# Tuning a minibinder against a Kandleria vitulina peptidase

The target is a peptidase S24/S26A/S26B/S26C domain-containing protein from Kandleria vitulina, possibly just one domain of it. The site takes in its N-terminal strand, the loops around Ser10 and Ser65, and a neighbouring sheet surface that includes Tyr20, Ile22 and Ile88. Our 91-residue binder meets it with a short strand and several helices.

Target sequence: MKLFKVEGQSMTPSIEDGQYVIVRKKKRYKYNDIIVFTFDHRYYVKRVQSVYQDGYFVLGDCFSSSVDSRTMGLINSKDIIGSVLVVI

Starting binder: QHDVATPADGNVLLAFAAMFAGHGGGSEALRRFRRRFARRLEEILDEDDDLSDAEARRKLKRFFRRLRREAKANGFRIAPRMDRGIDRFLA

Predicted complex (target, then binder):
């Protein structure tokens, strides 16, 4: 499992800026999982909205302030660090 | 904005510093307490991926219950924001 500090507003109110998340790597992720993944050499936290054979469509919970699959496209499973188990 | 999740490699001790931010420059007892619990959390995080989600939750719940209990026994106050997060997780 891995620990991350979350910075930013895109997952409000579910995860607030400055909170910590513990993530667990899984073989598959499902609708409504919150995942940490790499994109363009950065780590992002988003919610799985849809599952496809070739990847995951993710959105931030704060729709207006989120950069997510609407611009990134599908997230490949190999780029996923894990799903959020704990928020503190 | 762009959410950035910052990797916490070695950040467990920093997370524990934030958890007890209401204490001044830190007594030796508080520093030892933080290091002990930071190491214990790191051990849980580094465990084999064979754990189920339920097993991982049980270990983490036991960890945070003990952390809170021992903090109270030693007079160390957990920052209210972090304590509320622990409450929600333990509920």
């Amino acid at each position: 499992m891995k620990l991350f500090k979350v910075e930013g507003q895109s997952m409000t109110p579910s995860i607030e800026d400055g909170q910590y998340v513990i993530v667990r790597k899984k073989k598959r992720y499902k609708y409504n999982d919150i995942i940490v993944f790499t994109f363009d050499h950065r780590y992002y936290v988003k919610r799985v909205q849809s599952v496809y054979q070739d990847g995951y469509f993710v959105l931030g919970d704060c729709f207006s302030s989120s950069v997510d699959s609407r611009t990134m496209g599908l997230i490949n499973s190999k780029d996923i660090i894990g799903s959020v188990l704990v928020v503190i | 904005q762009h959410d950035v999740a910052t990797p916490a490699d070695g950040n467990v001790l920093l997370a524990f510093a934030a958890m007890f931010a209401g204490h001044g420059g830190g007594s030796e007892a508080l520093r030892r307490f933080r290091r002990r619990f930071a190491r214990r959390l790191e051990e849980i995080l580094d465990e084999d991926d064979d754990l189920s989600d339920a097993e991982a939750r049980r270990k983490l719940k036991r960890f945070f219950r003990r952390l809170r209990r021992e903090a109270k026994a030693n007079g160390f106050r957990i920052a209210p924001r972090m304590d509320r997060g622990i409450d929600r997780f333990l509920a």

Every structure and every effect on binding here is a computer prediction, not a measurement. Each mutant carries two substitutions in the binder and is compared with the reference, the best design so far.

## H2S and D3S

In the binder's N-terminal loop, His2 rests on target Val67, while Asp3 hydrogen-bonds around target Ser10 and forms a salt bridge with Lys46. With serine at both positions, how well does it bind?

Probably better, so this mutant becomes the reference. Ser2 hydrogen-bonds to target Lys46 and the backbones of Ser65 and Val67. Ser3 gives up the salt bridge but still bonds to target Ser10 and adds a backbone bond with Val45. Small polar side chains may let the loop settle closer.

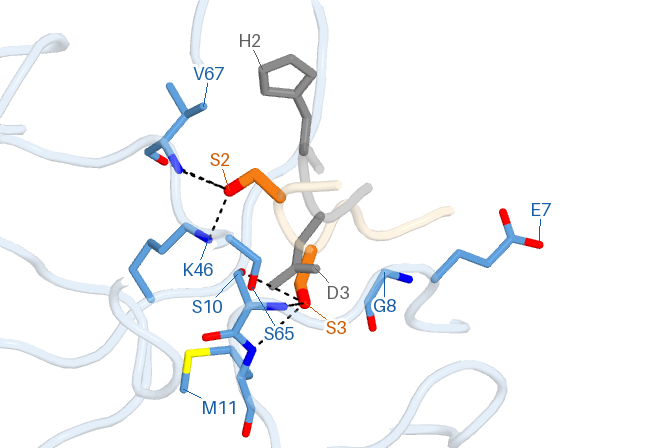
H2S and D3S near target Ser10, Lys46, Ser65 and Val67, with old side chains gray, new ones orange and target residues blue. In every panel, a dashed line is a polar contact in that particular model; the text goes by what most predictions agree on, which may be fewer bonds.

## D9L and R81D

Binder Asp9, in a loop, shares a backbone bond with target Leu3. Arg81, on helix 4, bonds to the target's Asp17 backbone and leans on Gln19. Does replacing both gain or lose affinity?

Neither, by the prediction, so the reference stays. Leu9 only grazes the target and Asp81 has no lasting contact, suggesting that the old interactions are dispensable.

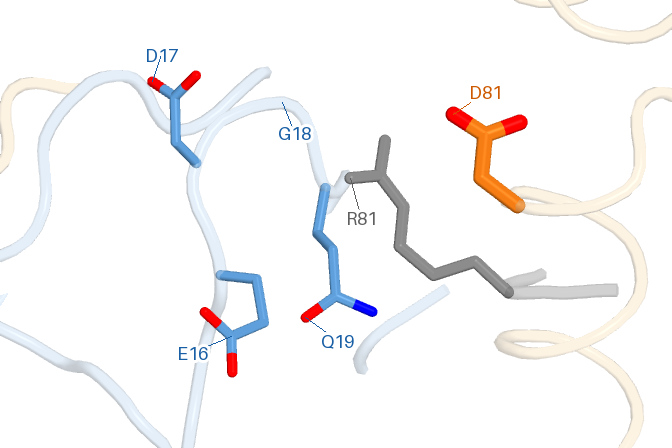
R81D beside target Glu16, Asp17 and Gln19.

## A8Q and D53E

Just past the binder's strand, Ala8 bonds to the target's Leu3 backbone and touches Phe4 and Tyr20. Asp53, on helix 3, skims target Arg24, Lys26 and Leu85. What are these longer side chains likely to do to binding?

Likely enhance it, and both join the reference. Gln8 keeps alanine's contacts and adds target Lys5, while Glu53 forms a salt bridge with target Lys26 and packs against Leu85. Extra reach plausibly helps, though either could be responsible.

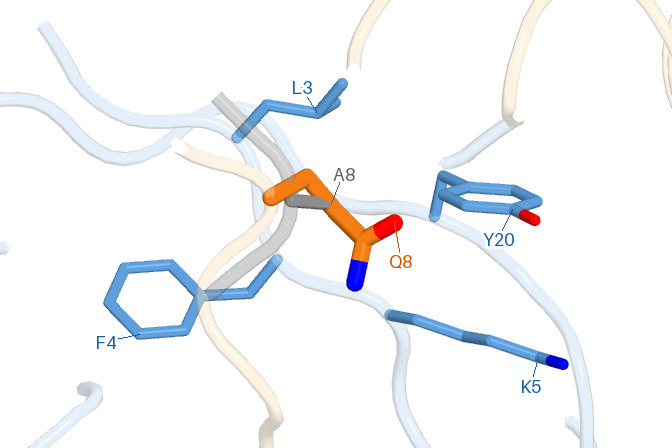
A8Q among target Leu3, Phe4, Lys5 and Tyr20.

## Q1N and S2D

Binder Gln1 pairs its backbone with target Gln9, and Ser2 bonds to target Lys46, Ser65 and Val67. How does the binder fare after these substitutions?

Probably about as well, and neither is kept. Asn1 preserves the backbone bond. Asp2 swaps serine's bonds for a salt bridge with target Lys46 and a hydrogen bond to Ser10, apparently an even trade.

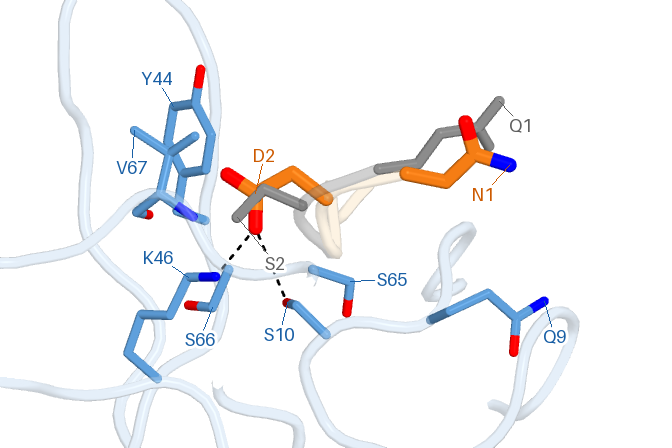
Q1N and S2D near target Gln9, Ser10, Lys46 and Val67.

## L41A and I86E

Binder Leu41, on helix 2, brushes target Ile22, and Ile86, on helix 4, brushes target Ile88. Does affinity rise or fall when they change?

It is predicted to fall sharply, and the mutant is dropped. Neither new residue holds a target contact, and binder Met82 leaves target Tyr20. Such light contacts hardly explain the loss; the original side chains may support the binder's own core.

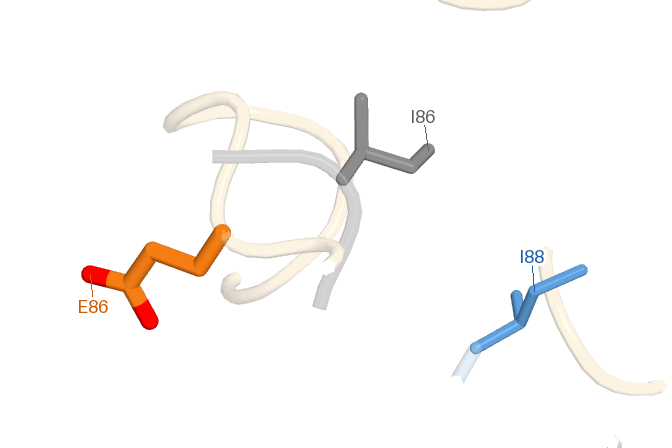
I86E beside target Ile88.

## Q1D and L45R

Binder Gln1 has its backbone bond with target Gln9, while Leu45, on helix 2, packs against target Met1 and bonds to its backbone. What might adding charges here do to binding?

Likely diminish it greatly, so the reference stands. Both backbone bonds disappear, although Arg45 still touches target Met1. Disturbing the fit around that greasy methionine could be costly, but Asp1 may share the blame.

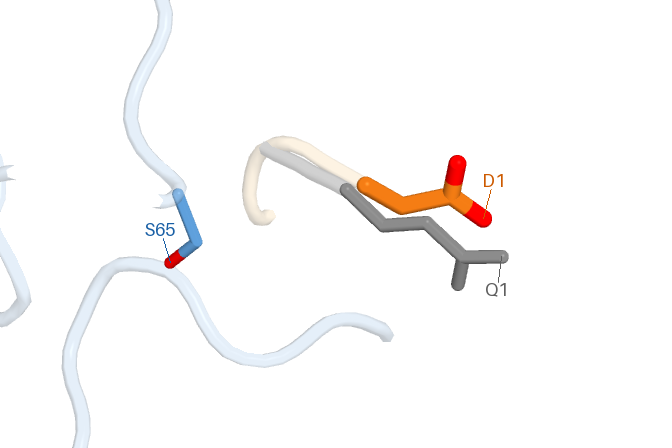
Q1D near target Ser65.

## V4A and R81H

On the binder's strand, Val4 pairs with target Glu7 and touches Tyr44. Binder Arg81 now has a salt bridge with target Glu16 alongside its earlier contacts. How well does this mutant bind?

Probably much as before, and it is set aside. Ala4 loses target Tyr44 but keeps the pairing, and His81 merely grazes target Gln19. At position 4, the backbone seems to matter most.

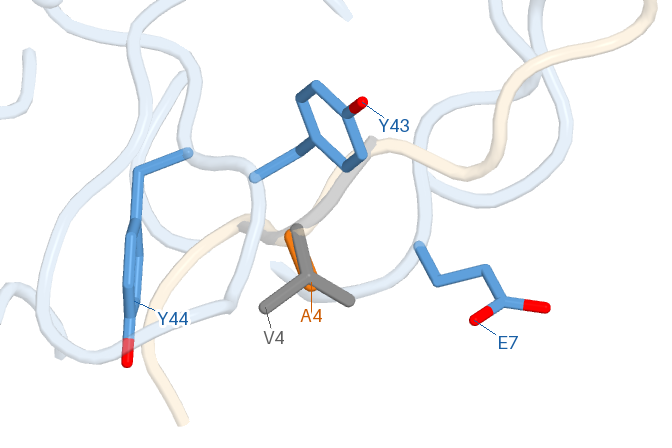
V4A with target Glu7, Tyr43 and Tyr44.

## A5I and L45A

Binder Ala5, in the strand, nestles against target Phe4 and Tyr43, sharing a backbone bond with the latter. Binder Leu45 holds target Met1. Is affinity gained or lost?

Lost, according to the prediction, so neither is kept. Ile5 touches only target Glu7, Ala45 loses its backbone bond, and binder Ser2 releases target Lys46. Branched isoleucine may be too bulky here, though its effect cannot be separated from L45A.

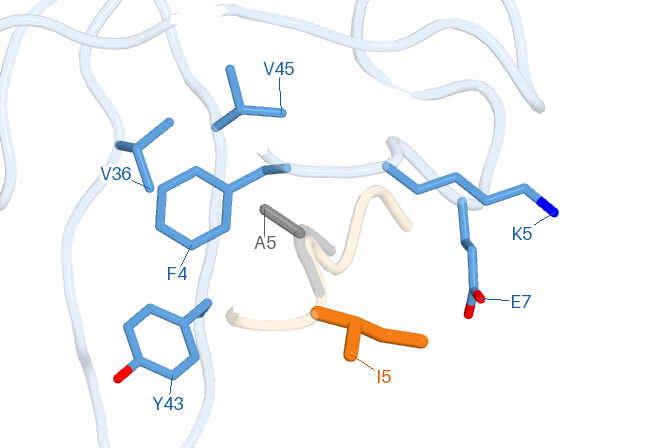
A5I near target Phe4, Glu7 and Tyr43.

## A15G and I86Q

Binder Ala15, on helix 1, sits against target Tyr20, and Ile86 lies at the edge of target Ile88. What should these substitutions do to binding?

Likely weaken it severely, and the reference remains. Gly15 scarcely reaches the tyrosine, and Gln86 only skims target Val86 to Ile88. Glycine can loosen a helix, and a polar residue at 86 may again disrupt hydrophobic packing.

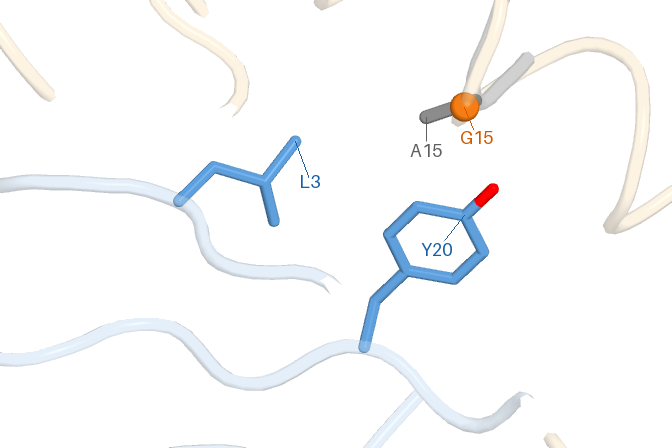
A15G with target Leu3 and Tyr20.

## D48N and A56G

The binder's loop residue Asp48 touches target Met1 and bonds to its backbone, and Ala56, on helix 3, also packs against it. How well does the binder hold on afterwards?

Probably less well, so the mutant is discarded. Asn48 keeps the hydrogen bond, but neither new residue sits snugly against the methionine. Thinner packing or a more flexible helix could explain it.

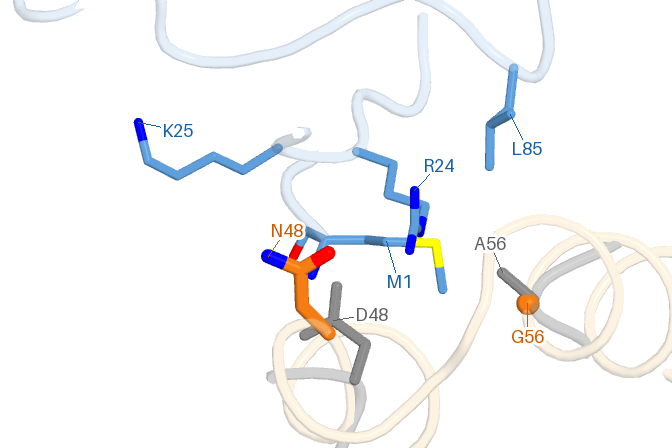
D48N and A56G near target Met1 and Arg24.

## L41W and F64W

Binder Leu41 brushes target Ile22, while Phe64, on helix 3, covers both target Ile22 and Ile88. Do tryptophans gain or lose affinity?

They are predicted to lose a great deal and are not kept. Trp41 reaches target Ile22, but Trp64 retains only Ile88, and binder Ala15 leaves target Tyr20. The larger rings may push the helices out of place.

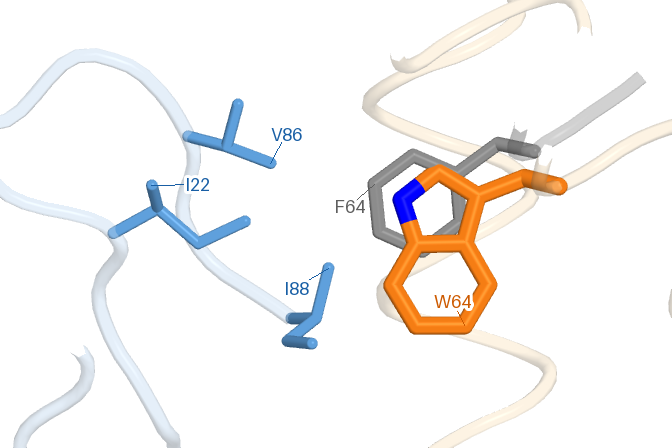
F64W with target Ile22, Val86 and Ile88.

## T6Y and R81N

The binder's strand residue Thr6 pairs with target Lys5, and Arg81 engages target Glu16, Asp17 and Gln19. What is the likely effect on binding?

Likely next to none, leaving the reference unchanged. Tyr6 keeps the pairing and adds contact with target Glu7, while Asn81 hardly touches the target. Arginine again looks optional.

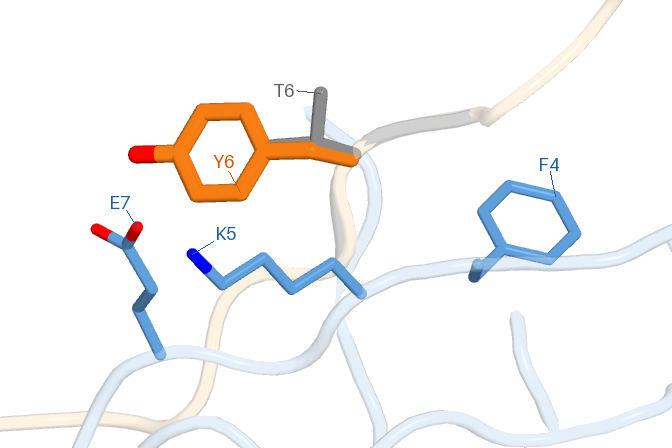
T6Y beside target Phe4, Lys5 and Glu7.

## F64H and R81W

Binder Phe64 spans target Ile22 and Ile88, and Arg81 reaches the target's Glu16 loop. How well does it bind with both replaced?

Probably far less well, so neither carries forward. His64 has no stable target contact, and Trp81 just skims target Gln19. Since position 81 tolerates other changes, suspicion falls on polar histidine facing a greasy patch.

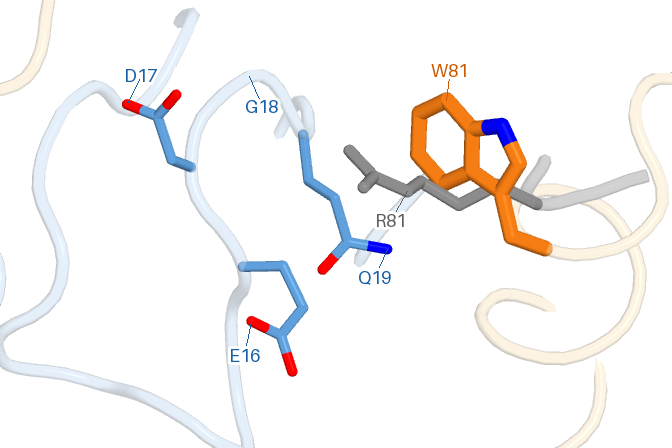
R81W near target Glu16, Asp17 and Gln19.

## L45M and F64A

Binder Leu45 grips target Met1, and Phe64 lies on target Ile22 and Ile88. Does this pair raise or lower affinity?

It lowers predicted affinity steeply and is dropped. Met45 spreads across target Met1, Lys2 and Leu3 but loses the backbone bond. Ala64 falls short of the target, probably leaving a cavity.

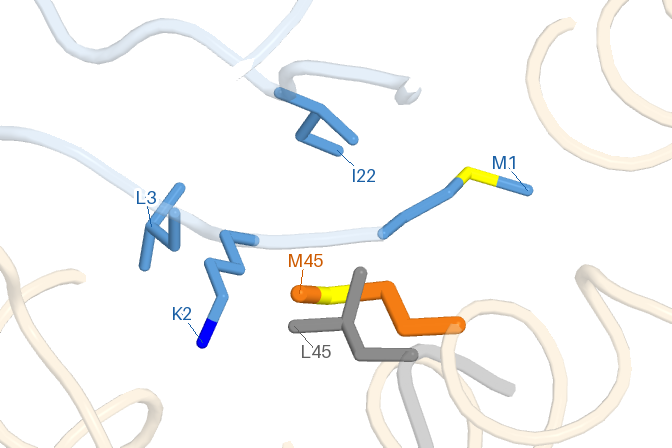
L45M along target Met1, Lys2 and Leu3.

## Q1S and G85F

Binder Gln1 pairs with target Gln9, and Gly85, on helix 4, lightly meets target Val87 and Ile88. What will these substitutions probably do to binding?

Likely little, so the reference holds. Ser1 keeps the backbone bond, and Phe85 packs along target Val86 to Ile88. Binder Phe64 meanwhile slips off target Ile22, perhaps offsetting the added contact.

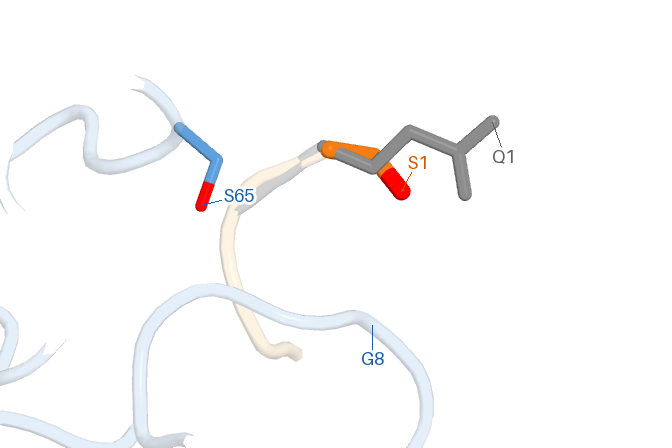
Q1S near target Gly8 and Ser65.

## F64A and F89Y

Binder Phe64 covers the two target isoleucines, and Phe89, on helix 4, rests on target Val86. How well does this mutant bind?

Probably much less well, and it is not kept. Tyr89 adds target Val87, but Ala64 again loses contact. Every mutant replacing Phe64 is predicted to suffer badly, which implicates that ring, although it never changes alone.

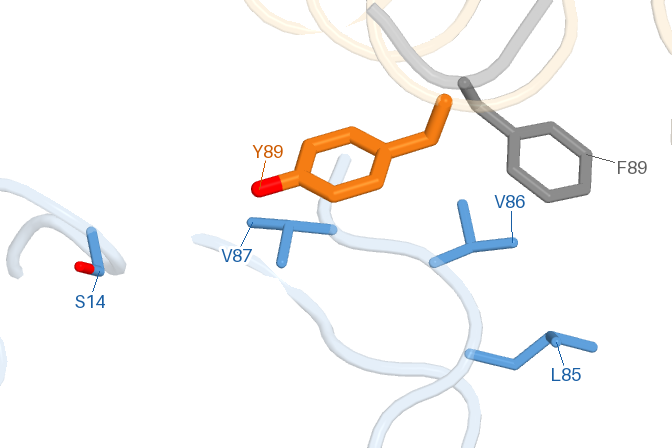
F89Y beside target Leu85, Val86 and Val87.

## What this target wants

The best design carries H2S, D3S, A8Q and D53E. It is predicted to bind better than the start, with a confidently modelled interface.

Final binder: QSSVATPQDGNVLLAFAAMFAGHGGGSEALRRFRRRFARRLEEILDEDDDLSEAEARRKLKRFFRRLRREAKANGFRIAPRMDRGIDRFLA

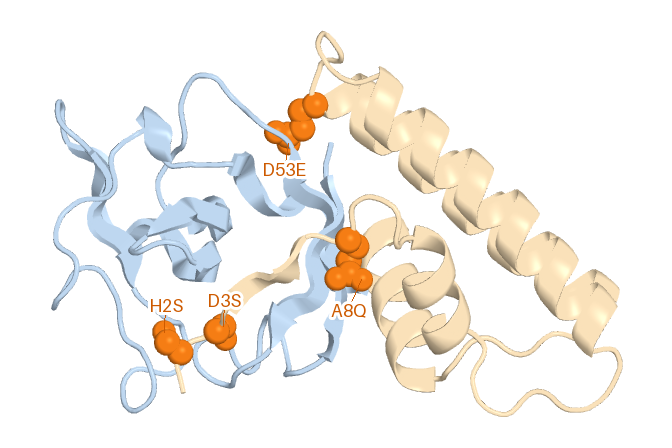
The final complex, with the target pale blue, the binder pale orange and side chains that differ from the start as orange spheres.

The predictions favor a binder strand paired with the target's N-terminal strand, led by small polar residues at binder positions 2 and 3 near target Ser10 and Lys46. They also favor alanine at 5, glutamine at 8 and glutamate at 53, which reaches target Lys26. Binder positions 1, 4, 6, 9 and 81 appear more forgiving.

On the helices, they favor well-fitted hydrophobic side chains: binder Phe64 over target Ile22 and Ile88, Leu45 and Ala56 around target Met1, and Ala15 against target Tyr20, with Leu41 and Ile86 left intact. Because substitutions come in pairs, each preference is an inference. Still, the predictions argue against glycine at 15 or 56, polar residues at 86, and shrinking, enlarging or adding polarity to the ring at 64.